Scientist: The target is the protein component of ribonuclease P from Gemella: MKKEYRVKRSQDFDNIIRKKQSFANRQFVIYYQKNNLDHMRLGISVSKKLGKAFERNKIKRYIRETFKTRKELVKNYDIIVIARPGAKDMPFLEFGSSIDHVLKRSKLMKAKRS

The starting design is an 86-residue minibinder: NLEEIEREKKEMLADFELLMQVLADRYVDVVNSGKGDKDALKEIVDFMIQMGKYWAEQAIIQFGSEELKKKILKKFIKEMNYVLSQ

In silico complex, binder last:
């Protein structure tokens, strides 16, 4: 995922969480804030308590891959995705359905245009 | 009903714990970077304190629960002690 689509600064990460706009399912908690850009940005956090470094990196990679195909379908928001224990050992295909669930329930998907 | 309320309290506590763990992990990562960024470390600690105060207040506002407030503060103190021992 290109650098322009990432929430990288610690201050930006904290500001998104401070807005207290969030939604959770069994696998993820998301925090989100409308941005002033022409695209979404993604931040990812996976607690060290979920597993070893390779396990956490796998979860991060799956989240990034899931968003590669969705970044143009998502409203102009900064989104922090935090993995919950329910995401551990989940197959990649299930990441898509779970992430779509939190995005749709938070009303973060763009409306269709004709 | 009482079962839904108790489930919501458990979810609130679990969500707070997850947030504290995430912030603690960030603190440790800054320490382990070796950059000596004291401003970044202070900012993370201040944010953890702000969130601890806010969620403890929400336990009272949303549920009127001194018990939930105490559980939230116990999780906050645990993660703060971990952070400060680094």
């Amino acid at each position: 995922m290109k650098k322009e689509y990432r929430v990288k600064r610690s201050q930006d990460f904290d500001n998104i969480i401070r807005k207290k706009q969030s939604f959770a399912n069994r696998q993820f908690v998301i925090y989100y804030q409308k941005n002033n850009l022409d695209h979404m940005r993604l931040g990812i956090s996976v607690s060290k308590k979920l597993g070893k470094a390779f396990e956490r990196n796998k979860i991060k990679r799956y989240i990034r891959e899931t968003f590669k195909t969705r970044k143009e379908l998502v409203k102009n928001y900064d989104i922090i995705v935090i993995a919950r224990p329910g995401a551990k050992d989940m197959p990649f295909l299930e990441f898509g359905s779970s992430i779509d669930h939190v995005l749709k329930r938070s009303k973060l998907m763009k409306a269709k245009r004709s | 009903n009482l079962e839904e309320i108790e489930r919501e309290k458990k979810e609130m506590l679990a969500d707070f714990e997850l947030l504290m763990q995430v912030l603690a992990d960030r603190y440790v990562d800054v320490v382990n970077s070796g950059k000596g960024d004291k401003d970044a470390l202070k900012e993370i600690v201040d944010f953890m304190i702000q969130m601890g105060k806010y969620w403890a207040e929400q336990a009272i506002i949303q549920f009127g629960s001194e018990e939930l407030k105490k559980k939230i503060l116990k999780k906050f103190i645990k993660e703060m002690n971990y952070v400060l021992s680094q």

What does the site look like?

Colleague: The target offers nonpolar side chains, including F13, I17 and I82, among charged ones: acidic D14 and basic R18, K20, K48, K49 and R84. The binder meets them mainly with its first two helices. Every structure and outcome here is computed rather than measured. Each variant is compared with the reference, the best design so far.

Scientist: Does the binder substitution V22R weaken binding?

Colleague: Yes, the predicted loss is large. V22, on the first helix, rests against S45 in a target strand, whereas the arginine variant cannot be placed reliably. A long, charged side chain probably does not fit where the compact valine sits.

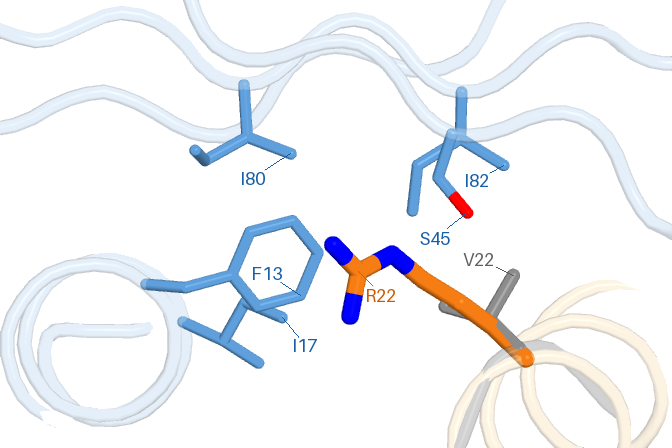
V22R overlaid on the earlier pose near target I17, S45 and I82, with the old side chain gray, the new one orange and target residues blue. Dashes in these pictures mark polar contacts in a single prediction; the text counts only contacts that most of the models share.

Scientist: Does E43R loosen or tighten the binder's grip?

Colleague: It tightens the modelled grip, and this variant becomes the reference. E43, on the second helix, puts a negative charge beside target D14. Arginine only grazes target Q11 and D14, so the benefit may come mostly from removing repulsion.

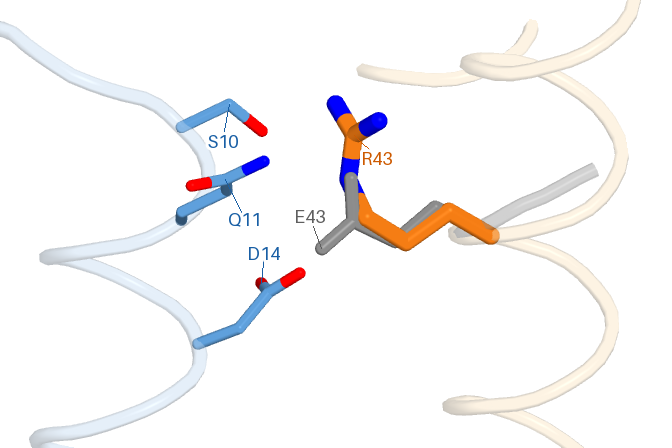
E43R beside target S10, Q11 and D14.

Scientist: Does L19V improve recognition of the target?

Colleague: No, predicted recognition is far worse. L19, on the first helix, lies against target I17, and with valine there is no dependable bound arrangement. Valine is also hydrophobic, but it is shorter and less suited to a helix, and either difference could matter.

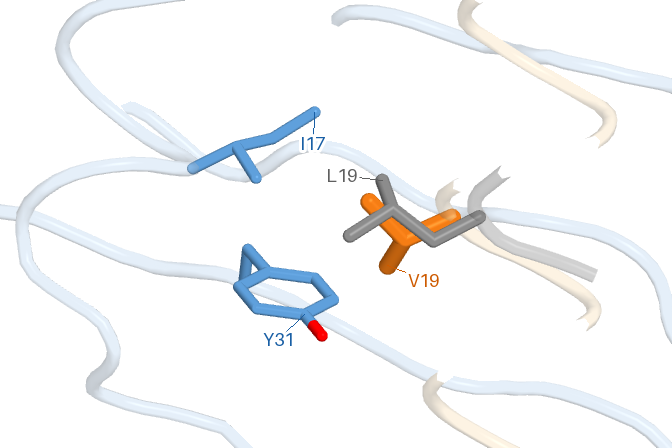
L19V with target I17 and Y31.

Scientist: Weaker or stronger: the binder with L18M?

Colleague: Much weaker, by prediction. The binder's L18, also on the first helix, nestles against target I82 and R84. With methionine the binder's placement becomes uncertain, which suggests that leucine's branched shape suits this surface better than a flexible chain of similar size.

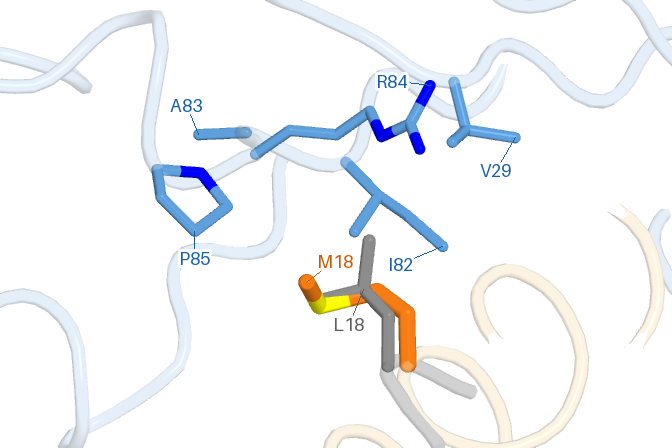
L18M near target I82, A83 and R84.

Scientist: Does binding survive D25N intact?

Colleague: No, it is predicted to weaken sharply. D25, on the first helix, leans on target K48 and hydrogen-bonds to its backbone, while the asparagine variant has no convincing pose. Asparagine keeps the size but drops the charge, so an acid is probably valuable beside this basic stretch.

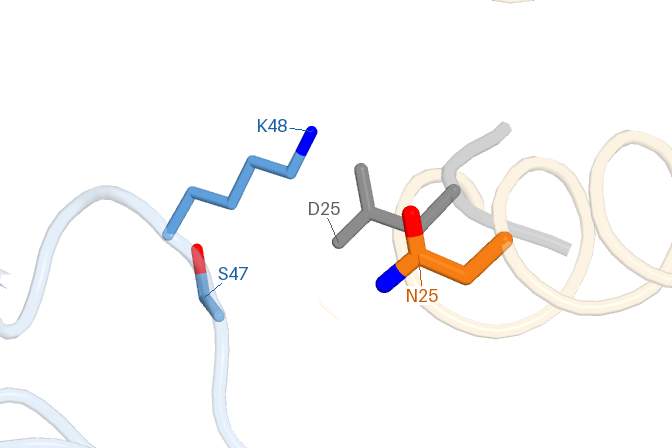
D25N beside target S47 and K48.

Scientist: Does F47L weaken binding?

Colleague: No, it greatly strengthens predicted binding, and it joins E43R in the reference. From the second helix, both side chains touch target D14, I17 and R18. The differences appear elsewhere: binder L19 reaches target Y31, binder M51 meets target I17, and binder R43 forms a salt bridge with target D14. The smaller leucine may let the surrounding surfaces settle closer together.

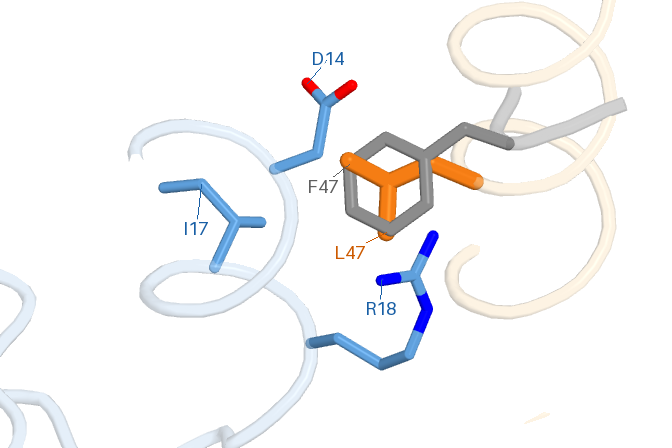
F47L with target D14, I17 and R18.

Scientist: Is the grip weakened or strengthened by D25M?

Colleague: The computed grip is weakened. Methionine still touches target K48 but loses the hydrogen bond to its backbone. The salt bridges from binder D29 to target K48 and from binder E79 to target K49 also disappear. As with asparagine, a neutral side chain seems unable to anchor this region as aspartate does.

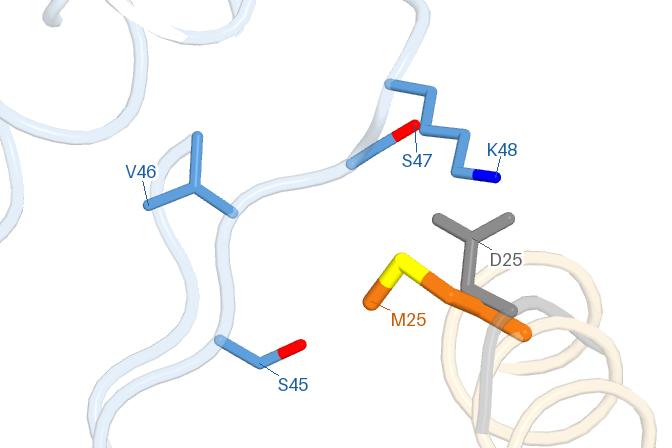
D25M near target S45, S47 and K48.

Scientist: Do D15L and Q50D together improve recognition?

Colleague: Yes, predicted recognition improves, and both are carried forward. On the first helix, position 15 trades a salt bridge with target R84 for packing against target A24 and R84, while binder E11 takes over the bridge. On the second, position 50 trades a hydrogen bond to target R18 for salt bridges with target R18 and K20. Binder D25 also gains a hydrogen bond to target S47. Added nonpolar contact and better charge pairing are both plausible causes, but their contributions cannot be separated.

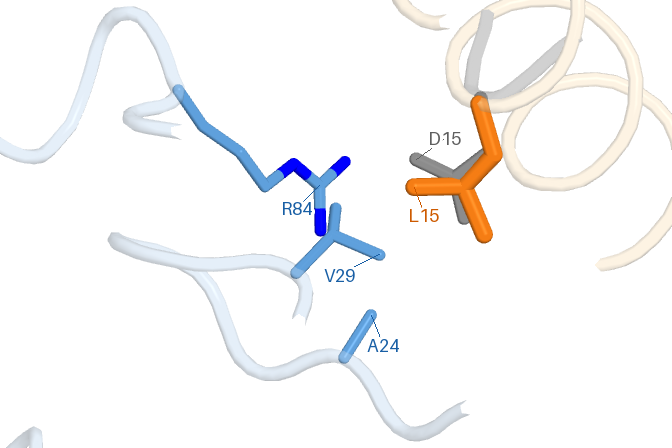
D15L with target A24, V29 and R84.

Scientist: Weaker or stronger with Q62L?

Colleague: Neither, as modelled, so the reference keeps Q62. Neither glutamine nor leucine makes a lasting contact with the target from this part of the second helix, which probably explains the indifference.

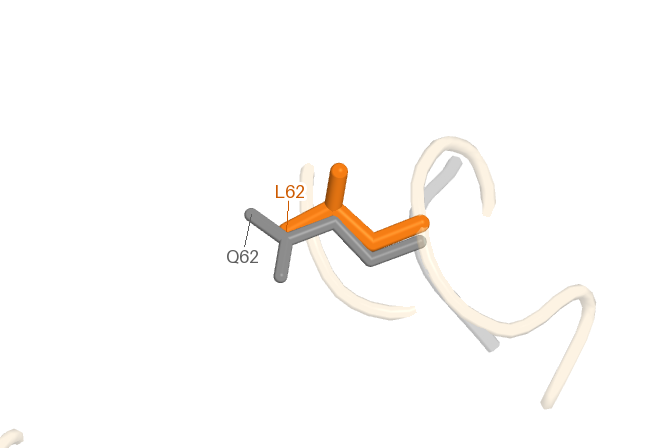
Q62L, with no target residue close enough to be drawn.

Scientist: Does binding come through E11I and R43V intact?

Colleague: No, expected binding falls steeply. In the reference, E11 pairs with target R84, while R43 pairs with target D14 and touches target Q11. The variant has no trustworthy placement. Neither nonpolar replacement can form a salt bridge, a likely cost, though either substitution could account for most of it.

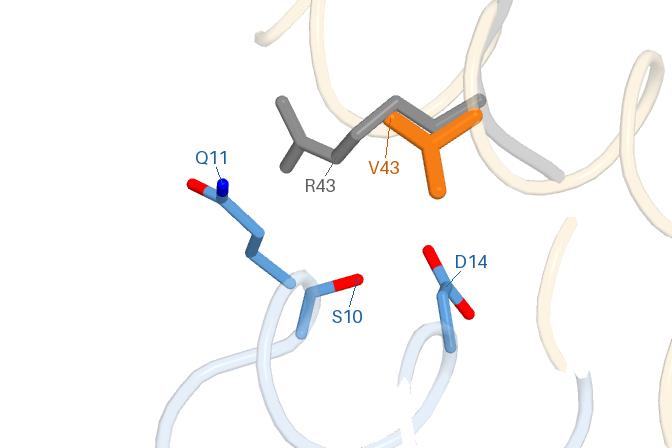
R43V overlaid on the earlier pose near target S10, Q11 and D14.

Scientist: Does combining L18F with V22K weaken binding?

Colleague: Yes, severely, according to the prediction. Binder L18 and V22 both press on target I82, and reach target R84 and S45 respectively. With phenylalanine and lysine, no reliable complex emerges. Crowding or a poorly accommodated charge would fit the earlier results at these positions, but neither substitution is isolated here.

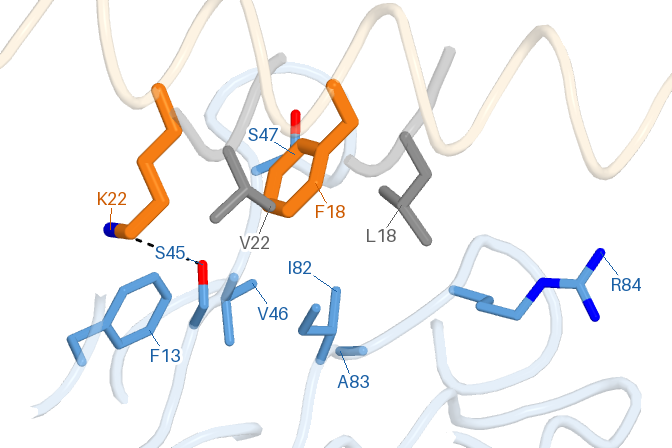
L18F and V22K near target F13, S45, I82 and R84.

Scientist: Does D29Q weaken or strengthen the hold on the target?

Colleague: Neither, the predicted hold is essentially unchanged, and D29 stays. This first-helix aspartate forms a salt bridge with target K48, whereas glutamine makes no persistent contact. The bridge apparently adds little, as can happen when water competes for both charges.

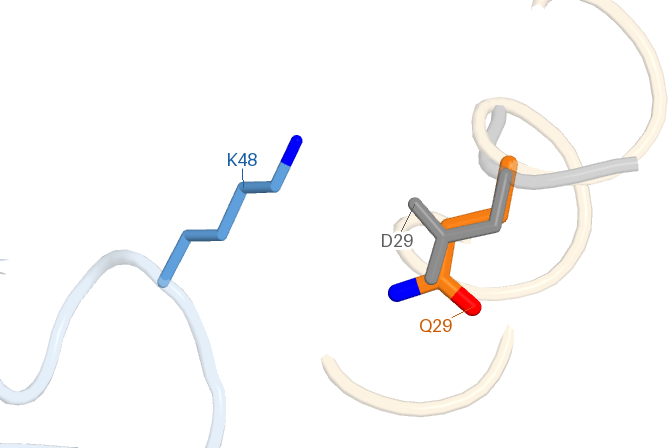
D29Q beside target K48.

Scientist: Does Y54Q give better recognition?

Colleague: No, modelled recognition worsens. Y54, on the second helix, lies against K20 in a target loop. Glutamine touches that lysine too, but binder M51 no longer does. A broad aromatic ring may support the lysine's hydrocarbon stem better than a slim polar chain can.

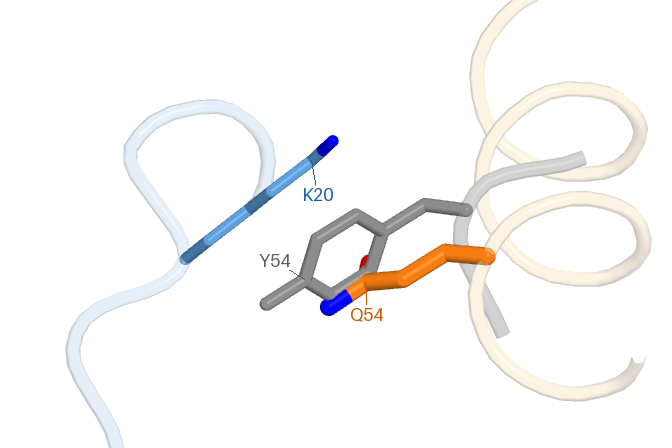
Y54Q beside target K20.

Scientist: Weaker or stronger: the binder with both L19F and Q21Y?

Colleague: Far weaker in the prediction. Position 19 keeps target Y31 but loses target I17, while position 21, on the same helix, touches target K49 before and after. Binder V22, R43 and M51 also come away from target I82, Q11 and I17 respectively. The added bulk may prop the surfaces apart, though which ring is responsible is unresolved.

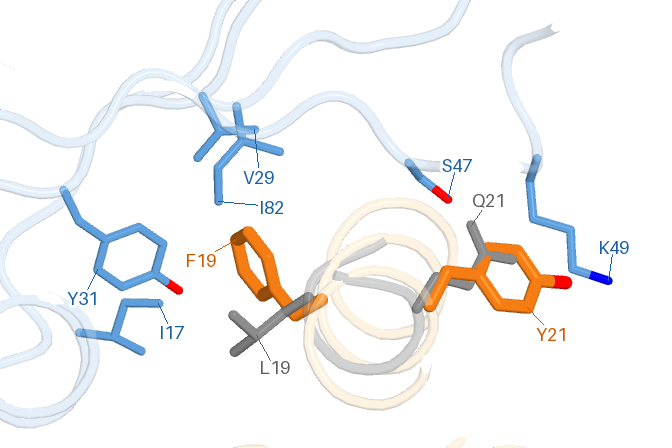
L19F and Q21Y near target I17, Y31, K49 and I82.

Scientist: Does binding survive L15Y with R43P?

Colleague: No, computed binding is much weaker. Tyrosine exchanges leucine's contacts with target A24 and R84 for hydrogen bonds to target S22 and Y31 and packing against target V29 and Y31. Proline only brushes target D14 and R18, giving up arginine's salt bridge. Binder M51 gains target R18, but binder L19 leaves target I17, and binder R26 loses its hydrogen bond to the backbone of target S10. Proline may distort the second helix, or tyrosine may shift the fit, or both.

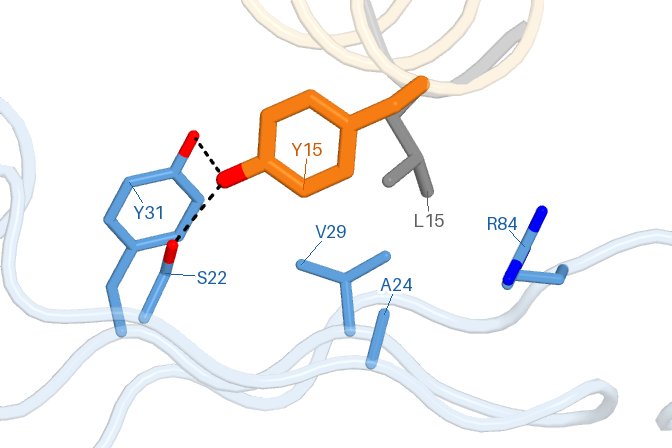
L15Y with target S22, A24, V29, Y31 and R84.

Scientist: Does I5E tighten or loosen the grip?

Colleague: Neither, the expected grip is about the same, and the reference keeps I5. This position lies early in the first helix, where neither isoleucine nor glutamate consistently reaches the target.

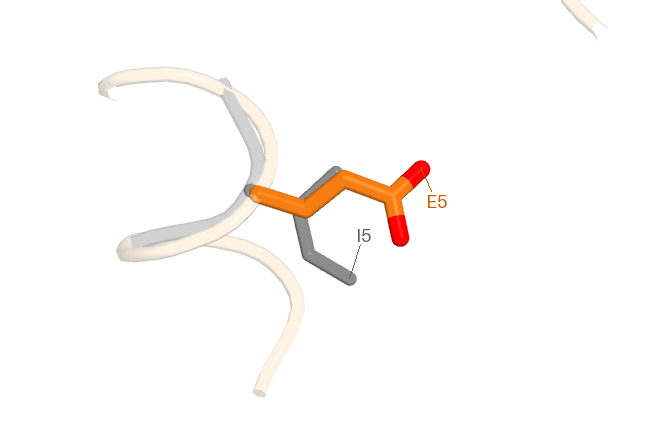
I5E, with no target residue near enough to be drawn.

Scientist: Does L18Y improve recognition of the target?

Colleague: No, predicted recognition declines. Tyrosine hydrogen-bonds to the backbone of target A83 and lies along target A83, R84 and P85, but gives up leucine's contact with target I82. Binder E11 loses its bridge to target R84, and binder L15 and L19 lose target A24 and I17 respectively. The new hydrogen bond seems not to repay the disturbed packing.

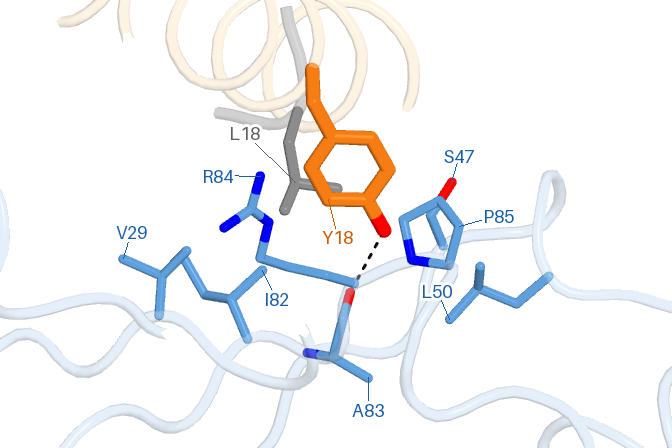
L18Y near target I82, A83, R84 and P85.

Scientist: Weaker or stronger with Y54F?

Colleague: Neither, by prediction, so Y54 stays. Phenylalanine rests against target K20 as tyrosine does. Taken with the glutamine result, this suggests that the ring matters and the hydroxyl is dispensable.

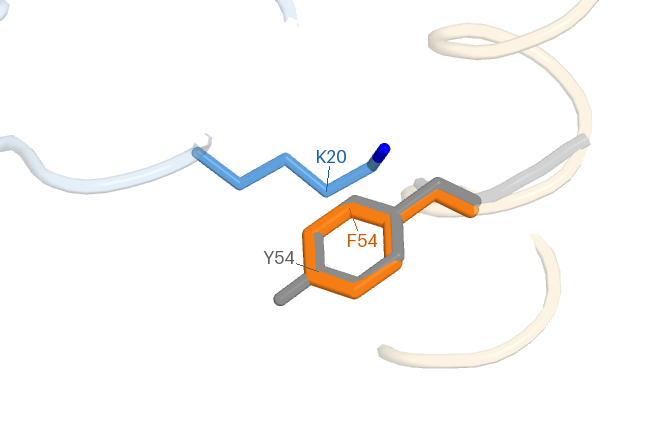
Y54F beside target K20.

Scientist: Does binding survive L47Q intact?

Colleague: No, modelled binding weakens. Glutamine still touches target D14 and I17 and adds a hydrogen bond to the D14 backbone, but no longer lies against target R18. Binder L18 loses target R84, and binder L19 loses target I17 and Y31. A polar amide is probably a poorer partner than leucine for the nonpolar patch around target I17.

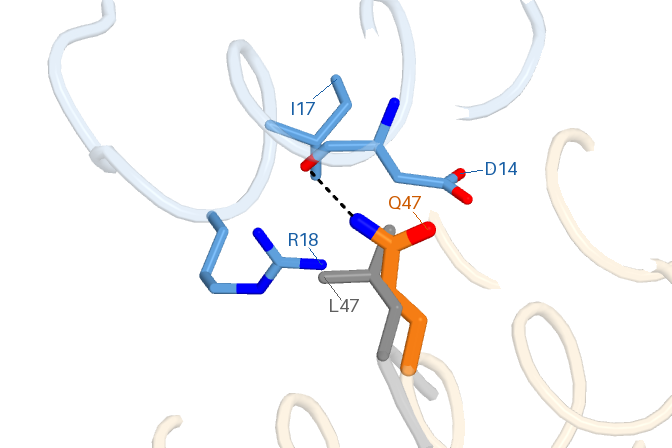
L47Q with target D14, I17 and R18.

Scientist: Which design is best overall?

Colleague: The one carrying D15L, E43R, F47L and Q50D. It is predicted to bind far better than the start, and its interface is modelled with confidence.

Its sequence is: NLEEIEREKKEMLALFELLMQVLADRYVDVVNSGKGDKDALKRIVDLMIDMGKYWAEQAIIQFGSEELKKKILKKFIKEMNYVLSQ

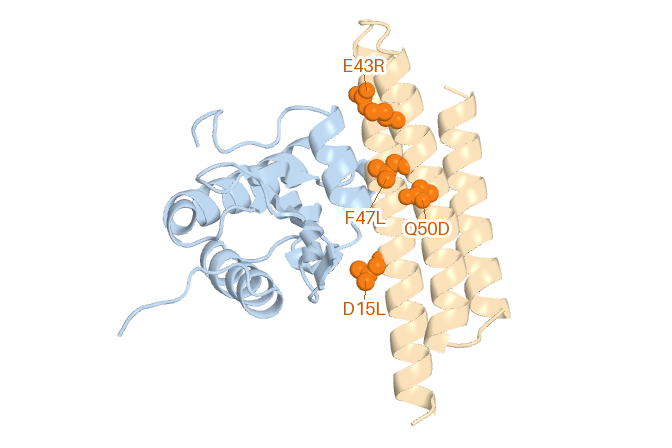
The whole final complex, with the target pale blue, the binder pale orange and the side chains that differ from the start as orange spheres.

Scientist: What does this target want from a binder?

Colleague: The predictions favor a closely fitted aliphatic center: binder L18 and V22 against target I82, and binder L19, L47 and M51 around target I17. Leucine outdoes every alternative tried at 18, 19 and 47. They also favor aspartate at binder position 25, hydrogen-bonded to target S47 and the K48 backbone, and an aromatic ring at 54 against target K20.

Around that center they favor complementary charges: binder R43 facing target D14 and, on evidence from paired substitutions only, binder D50 facing target R18 and K20, and binder E11 facing target R84 with L15 packed alongside. Binder R26 engages target S10, F13 and D14, and binder E79 pairs with target K49, though neither binder position is varied. Binder positions 5, 29 and 62 tolerate the substitutions tried.

The predictions argue against long, positively charged side chains at binder position 22, changes of shape at 18 and 19, neutral replacements at 25 and an acid beside target D14. A new hydrogen bond is no assurance of a gain when neighboring contacts are lost along the way.